Biochemist: The target is a PhoU domain-containing protein from Bilophila, possibly just one domain of it: MISENLEKCLDVLDKLTKRGNDDIRELAPFIVNEMRREVLRVRELEEDVYRVNHVVFEVRGGLHAEAR

The starting design is a 94-residue minibinder: MSKDEKIALKLLKTSLDLLESMGNKKSKAKKLLKAVDEKFDEAEEIVEELSENEDKIAIQKSLVKSFKKIFKKFIYLAGKGPDKLKKYIEKSEQ

Predicted structure:
């Protein structure tokens, strides 16, 4: 899922920005925090879509398994 | 490398490049805003090319647009001066 990959990328970005100059250090943490909030929102959306598709897939997967 | 990993790496690289540009004292707000638009429009095209279905496209484009808005907001706030940025930070910490 893209949310899991982005969480790792944001951890790297956060570490890099904490070692930057004073201008980057002051601004970047707030940008990264807002990006983390959006990644968490996307994770919830991805989990909701997976849950709905999982219910539909189980109904249809049962039919496919019988066809095997 | 998976398609989701490729999209995530594009967003990471885009974000890092923009943060470095924002730290450059010679970078003007107009140039930064143009770069934000160009780089995140590229990222949306990559999402359209690599994403596997319409649900993933919609979710991943929403994320790209959110990142774009975040960068534009902070570039705008930084251009208005530190007082406006501090007020925004205080509100967001609630």
């Amino acid at each position: 899922m893209i949310s899991e990959n982005l969480e790792k990328c944001l951890d790297v970005l956060d570490k890099l920005t904490k070692r930057g100059n004073d201008d980057i250090r002051e601004l970047a943490p707030f940008i990264v925090n807002e990006m983390r909030r959006e990644v968490l929102r996307v994770r919830e959306l991805e989990e909701d879509v997976y849950r709905v598709n999982h219910v539909v897939f189980e109904v249809r997967g049962g039919l496919h398994a019988e066809a095997r | 490398m998976s398609k989701d990993e490729k999209i995530a790496l594009k967003l990471l690289k885009t974000s890092l490049d923009l943060l470095e540009s924002m730290g450059n004292k010679k970078s003007k707000a107009k140039k930064l805003l143009k770069a934000v638009d160009e780089k995140f429009d590229e990222a949306e095209e990559i999402v359209e090319e690599l994403s596997e279905n319409e649900d993933k496209i919609a979710i991943q484009k929403s994320l790209v647009k959110s990142f774009k808005k975040i960068f534009k907001k902070f570039i705008y706030l930084a251009g208005k001066g530190p007082d406006k940025l501090k007020k925004y930070i205080e509100k967001s910490e609630q």

How does it sit?

Structural biologist: Its first and third helices cover a largely hydrophobic stretch of the target's helices, with the fourth reaching target Leu27 and Phe30. Polar contacts go to target Glu34, Glu38 and Arg41. All structures and outcomes here are computed, not measured, and real binding may differ.

Biochemist: What do the binder substitutions Glu5Lys and Ile89Met do together?

Structural biologist: Glu5 grazes target Asn5, and Ile89 rests on target Phe30. The mutant is predicted to improve binding and becomes the current lead. Lys5 settles against Asn5, while the flexible Met89 also reaches target Leu27. Either could account for the gain.

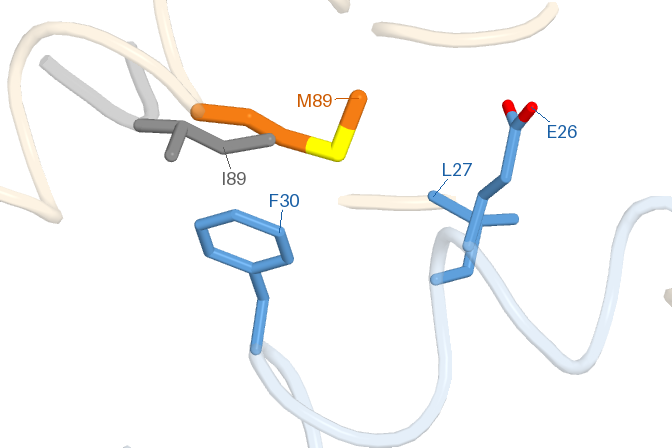
Ile89Met beside target Glu26, Leu27 and Phe30, with the old side chain gray, the new one orange and target residues blue. Throughout, dashed lines are the polar contacts of just the one model drawn; the text counts only contacts that most of the models share.

Biochemist: And Glu20Ile with Gln60Gly?

Structural biologist: Glu20 brushes target Ile24, and Gln60 lies against target Ile2. This mutant falls far behind in the prediction, with no reliable placement on the target. Glycine removes a side chain and may loosen the helix, but the two effects can't be separated.

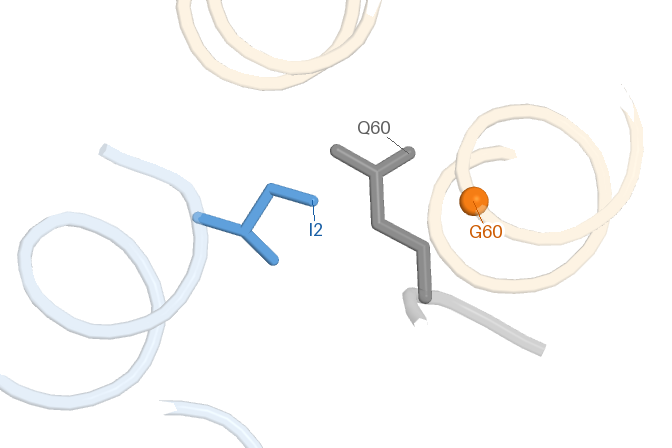
Gln60Gly near target Ile2.

Biochemist: How about Ser15Arg with Ser66Ala?

Structural biologist: Ser15 sits lightly against target Leu13 and Met35, while Ser66 hydrogen-bonds to target Glu38 and Arg41. The pair is predicted to impair binding severely, leaving the arrangement uncertain. Arginine may crowd a hydrophobic spot, or the lost hydroxyl may matter.

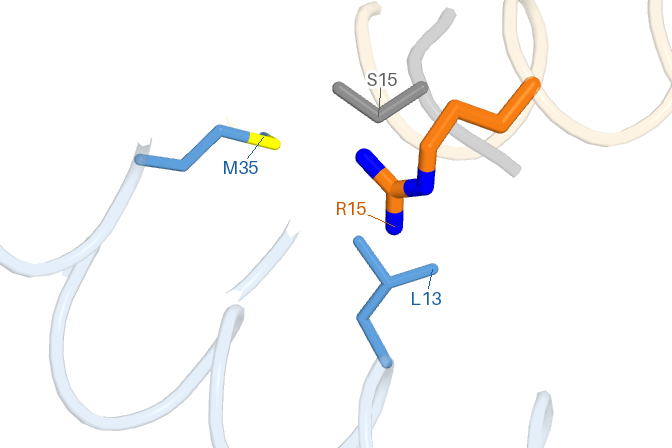
Ser15Arg near target Leu13 and Met35.

Biochemist: What happens with Ile59Ser?

Structural biologist: Ile59 nestles among target Val42, Leu45, Glu46 and Val49. Serine comes out far behind in the prediction, and no convincing complex forms. It is probably too small and polar to cover that patch.

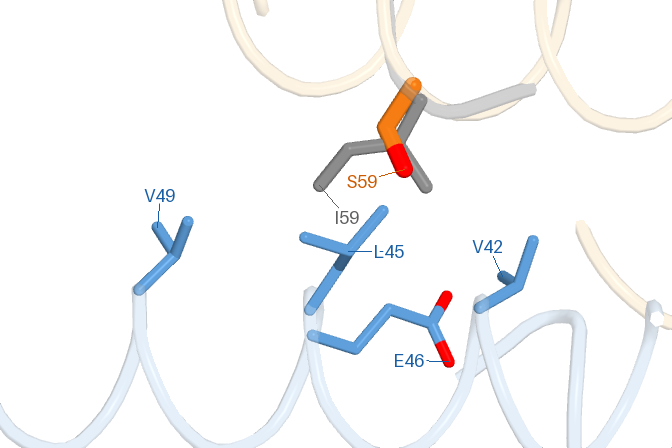
Ile59Ser with target Val42, Leu45, Glu46 and Val49.

Biochemist: And Ala8Tyr with Met89Leu?

Structural biologist: Ala8 fits against target Asn5 and Leu6, and Met89 against target Leu27 and Phe30. Together the substitutions are predicted to impair binding greatly, with no dependable docking. Tyrosine is the larger change, though this pair can't establish the cause.

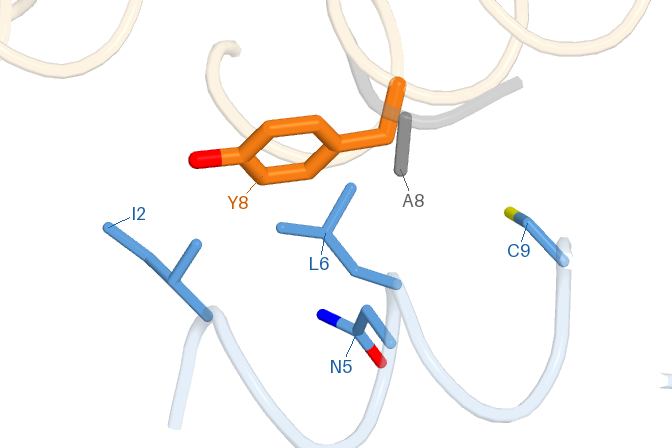
Ala8Tyr with target Ile2, Asn5, Leu6 and Cys9.

Biochemist: What about Ala8Tyr alone?

Structural biologist: Only the methyl group facing target Asn5 and Leu6 is replaced. The mutant again lands far behind in the prediction, without a clear position. Tyrosine is thus enough for the loss, probably because its ring has no room. Met89Leu remains unresolved.

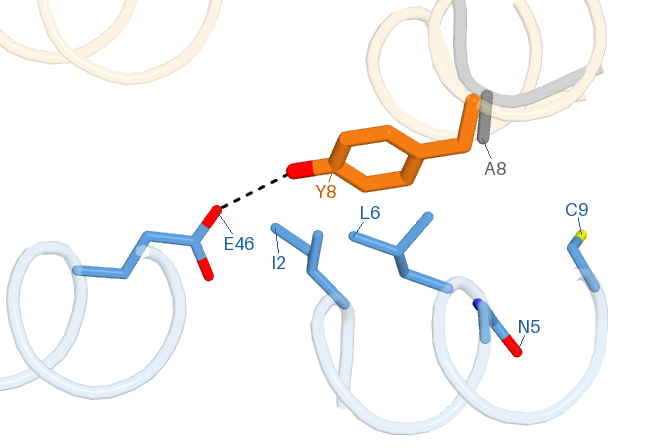
Ala8Tyr near target Asn5, Leu6 and Cys9.

Biochemist: How do Leu63Lys and Phe74Tyr fare together?

Structural biologist: Leu63 is surrounded by target Leu6, Glu38, Val39 and Val42, and Phe74 by target Leu27, Phe30, Ile31 and Glu34. The prediction puts this mutant far behind and can't place it reliably. Burying lysine's charge could be costly, but the pair alone doesn't show that.

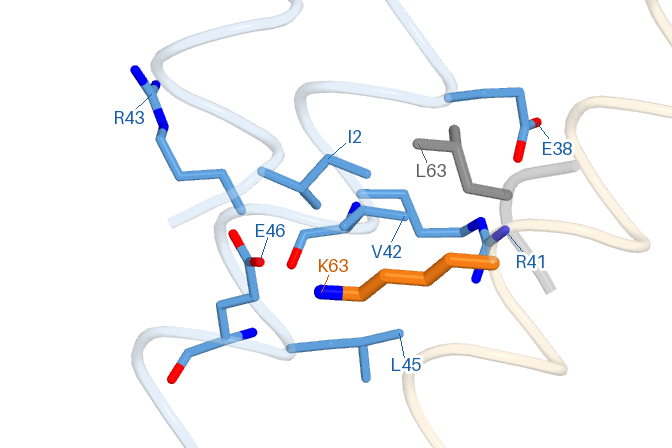
Leu63Lys near target Glu38, Arg41 and Val42.

Biochemist: And Asp4Pro with Phe67Ile?

Structural biologist: Asp4 meets target Met1 and Ile2, while Phe67 covers target Leu6, Met35 and Val39. These are predicted to impair binding sharply, and no trustworthy complex emerges. Proline might disturb the start of the helix, or isoleucine might leave a gap where the ring sits.

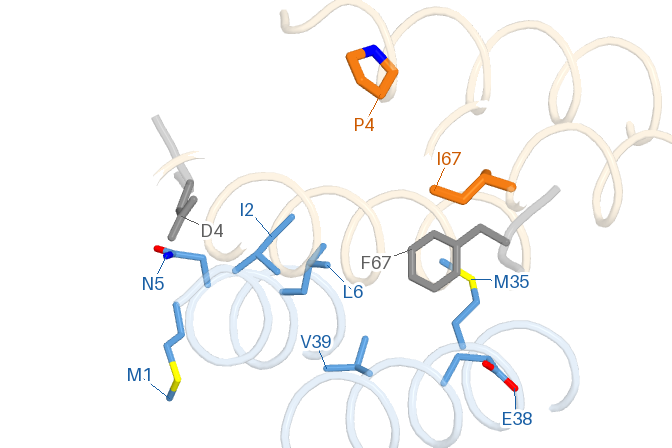
Phe67Ile and Asp4Pro with target Met1, Ile2, Leu6, Met35 and Val39.

Biochemist: What about Ile59Met with Phe74Arg?

Structural biologist: Ile59 covers the patch around target Leu45, and Phe74 the one around target Phe30. This combination comes out far behind in the prediction, its placement unresolved. Arginine may suit its mostly hydrophobic neighbors poorly, though methionine's different shape could also contribute.

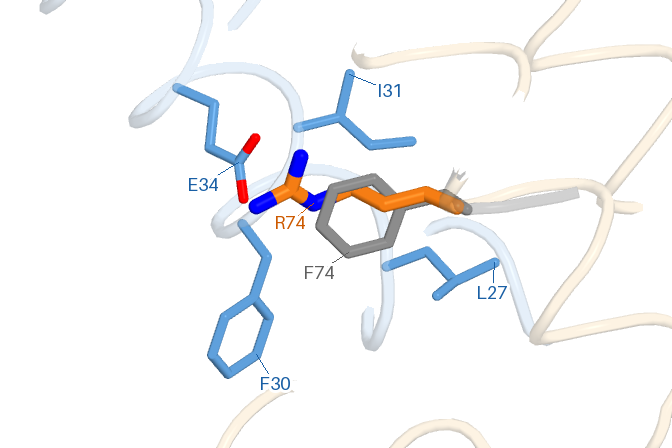
Phe74Arg with target Leu27, Phe30, Ile31 and Glu34.

Biochemist: And Phe74Tyr by itself?

Structural biologist: The phenylalanine ring touches target Leu27, Phe30, Ile31 and Glu34. Tyrosine is predicted to improve binding and joins the current lead. It keeps those contacts and hydrogen-bonds to Glu34, the likely source of the gain. Binder Asp4 also gains a hydrogen bond to the backbone of target Met1. This points to Leu63Lys as the trouble in the earlier pair.

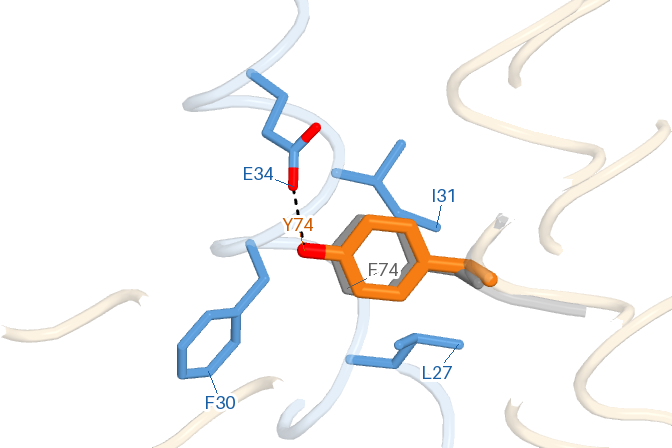
Phe74Tyr with target Leu27, Phe30, Ile31 and Glu34.

Biochemist: What does Met89Tyr do?

Structural biologist: In the current lead, Met89 leans on target Phe30. The mutant comes out behind in the prediction. Tyrosine still touches Phe30, but binder Glu93 no longer does, and Asp4 loses its bond to target Met1. The rigid ring may shift the fit, though the contacts don't settle why.

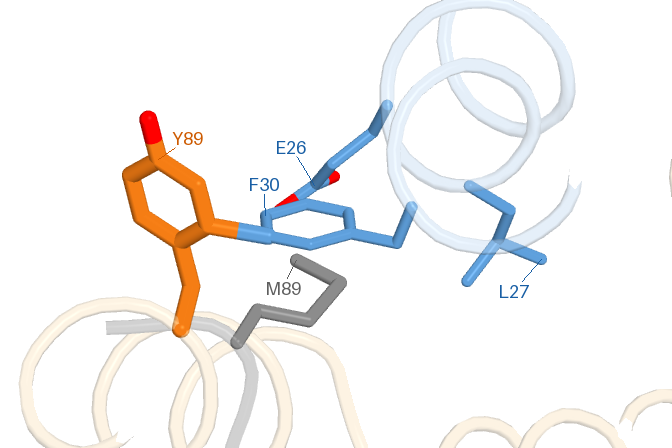
Met89Tyr beside target Glu26, Leu27 and Phe30.

Biochemist: How about Ile7Asn?

Structural biologist: Ile7 lies against target Ile2. Asparagine is predicted to impair binding drastically, leaving no credible pose. A polar amide probably can't replace that hydrophobic contact, and asparagine is also less suited to a helix.

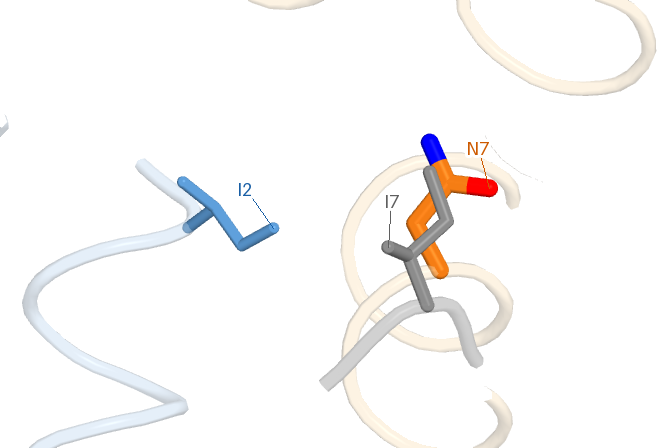
Ile7Asn near target Ile2.

Biochemist: And Leu16Phe?

Structural biologist: Binder Leu16 touches target Leu13. Predicted binding is essentially unchanged, so leucine stays. The ring also reaches the target's own Leu16, suggesting there is room here but little to gain by filling it.

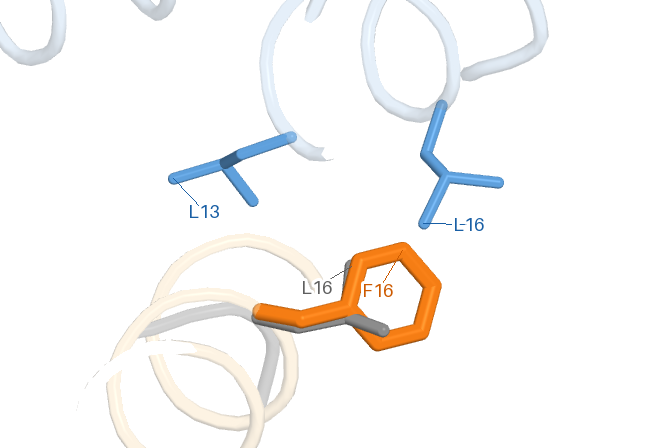
Leu16Phe with target Leu13 and Leu16.

Biochemist: What about Leu19Phe with Leu85Ala?

Structural biologist: Leu19 contacts target Leu13 and Ala28, and Leu85 contacts target Leu27. The pair is predicted to impair binding. Phe19 extends to target Ile31 and Val32, but Ala85 only skims Leu27. Despite some new packing elsewhere, the hydrogen bonds from binder Tyr88 to target Glu34 and from binder Asp4 to target Met1 disappear. Either substitution could be responsible.

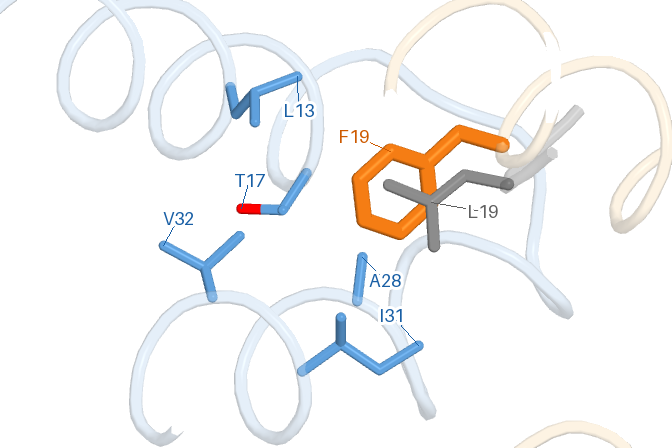
Leu19Phe with target Leu13, Ala28, Ile31 and Val32.

Biochemist: And Leu19Ile?

Structural biologist: The leucine spans target Leu13 and Ala28. Its isomer comes out ahead in the prediction and enters the current lead. Ile19 adds target Thr17 and Ile31, so its branching probably fits this hollow better. Nearby, binder Glu20 and Met22 gain packing, and binder Asn24 hydrogen-bonds to target Asn21. Binder Ile70 and Leu85 lose touch with target Ile31 and Leu27, respectively.

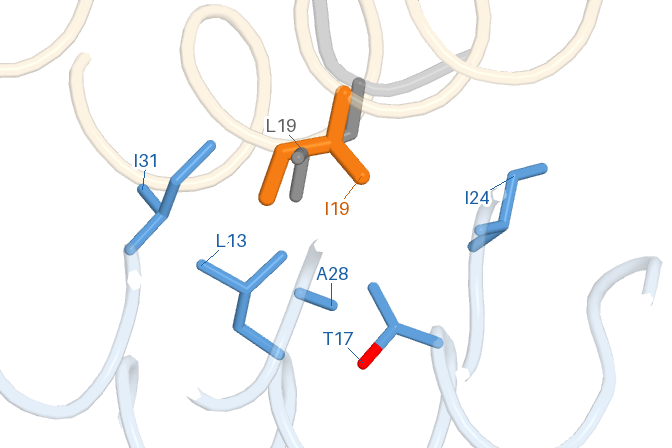
Leu19Ile with target Leu13, Thr17, Ala28 and Ile31.

Biochemist: What happens with Ile19Ser?

Structural biologist: Ile19 sits among target Leu13, Thr17, Ala28 and Ile31. With serine, the mutant drops far behind in the prediction and has no well-defined position. A small polar group presumably leaves the hollow unfilled.

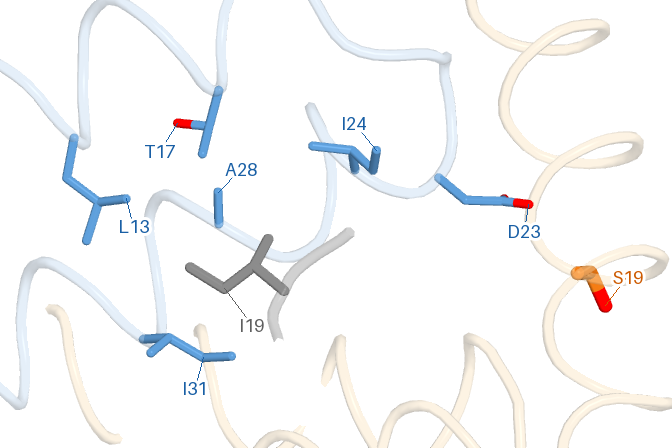
Ile19Ser with target Leu13, Thr17, Ala28 and Ile31.

Biochemist: And Lys56Leu?

Structural biologist: Lys56 has no lasting contact with the target. The mutant comes out about level in the prediction, so lysine stays. Leucine reaches target Glu46, Val49 and Tyr50, but gains and losses elsewhere may cancel any benefit.

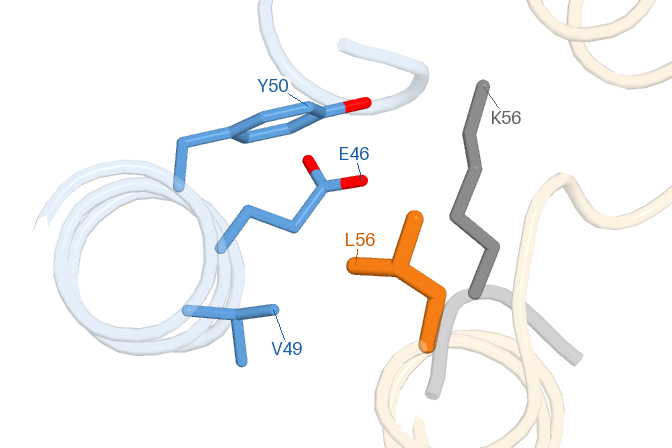
Lys56Leu with target Glu46, Val49 and Tyr50.

Biochemist: Which design is best overall?

Structural biologist: The one carrying Glu5Lys, Leu19Ile, Phe74Tyr and Ile89Met. It comes out far ahead of the start in the prediction, with a confidently modelled interface: MSKDKKIALKLLKTSLDLIESMGNKKSKAKKLLKAVDEKFDEAEEIVEELSENEDKIAIQKSLVKSFKKIFKKYIYLAGKGPDKLKKYMEKSEQ

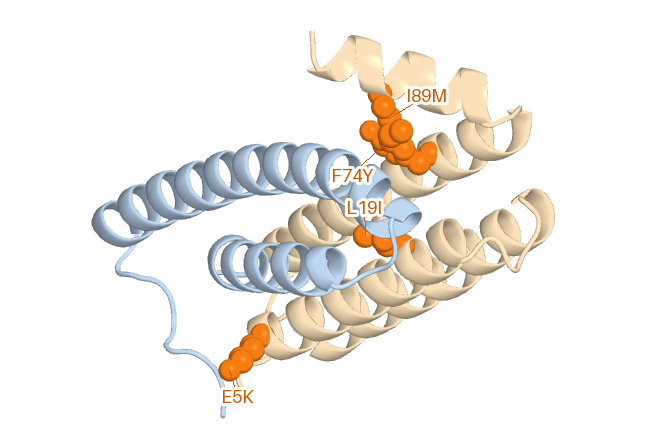
The whole final complex, target pale blue and binder pale orange, with side chains that differ from the start as orange spheres.

Biochemist: So what does this target want from a binder?

Structural biologist: The predictions favor closely fitted hydrophobic side chains: binder Ile7 against target Ile2, Ile19 between target Leu13 and Ile31, and Ile59 against target Leu45. Binder Leu63 and Phe67 cover the central patch around target Leu6 and Val39, though they change only in paired mutants. Binder position 8 seems to need a small residue.

At binder position 74, the predictions favor tyrosine, whose ring packs by target Phe30 while its hydroxyl reaches target Glu34, a residue also held by binder Lys73 and Tyr88. At 89, methionine does better than tyrosine.

They argue against polar replacements at 7, 19 and 59, a bulky ring at 8 and, probably, a positive charge at 63. Extra hydrophobic contact at 16 or 56 brings no clear predicted gain.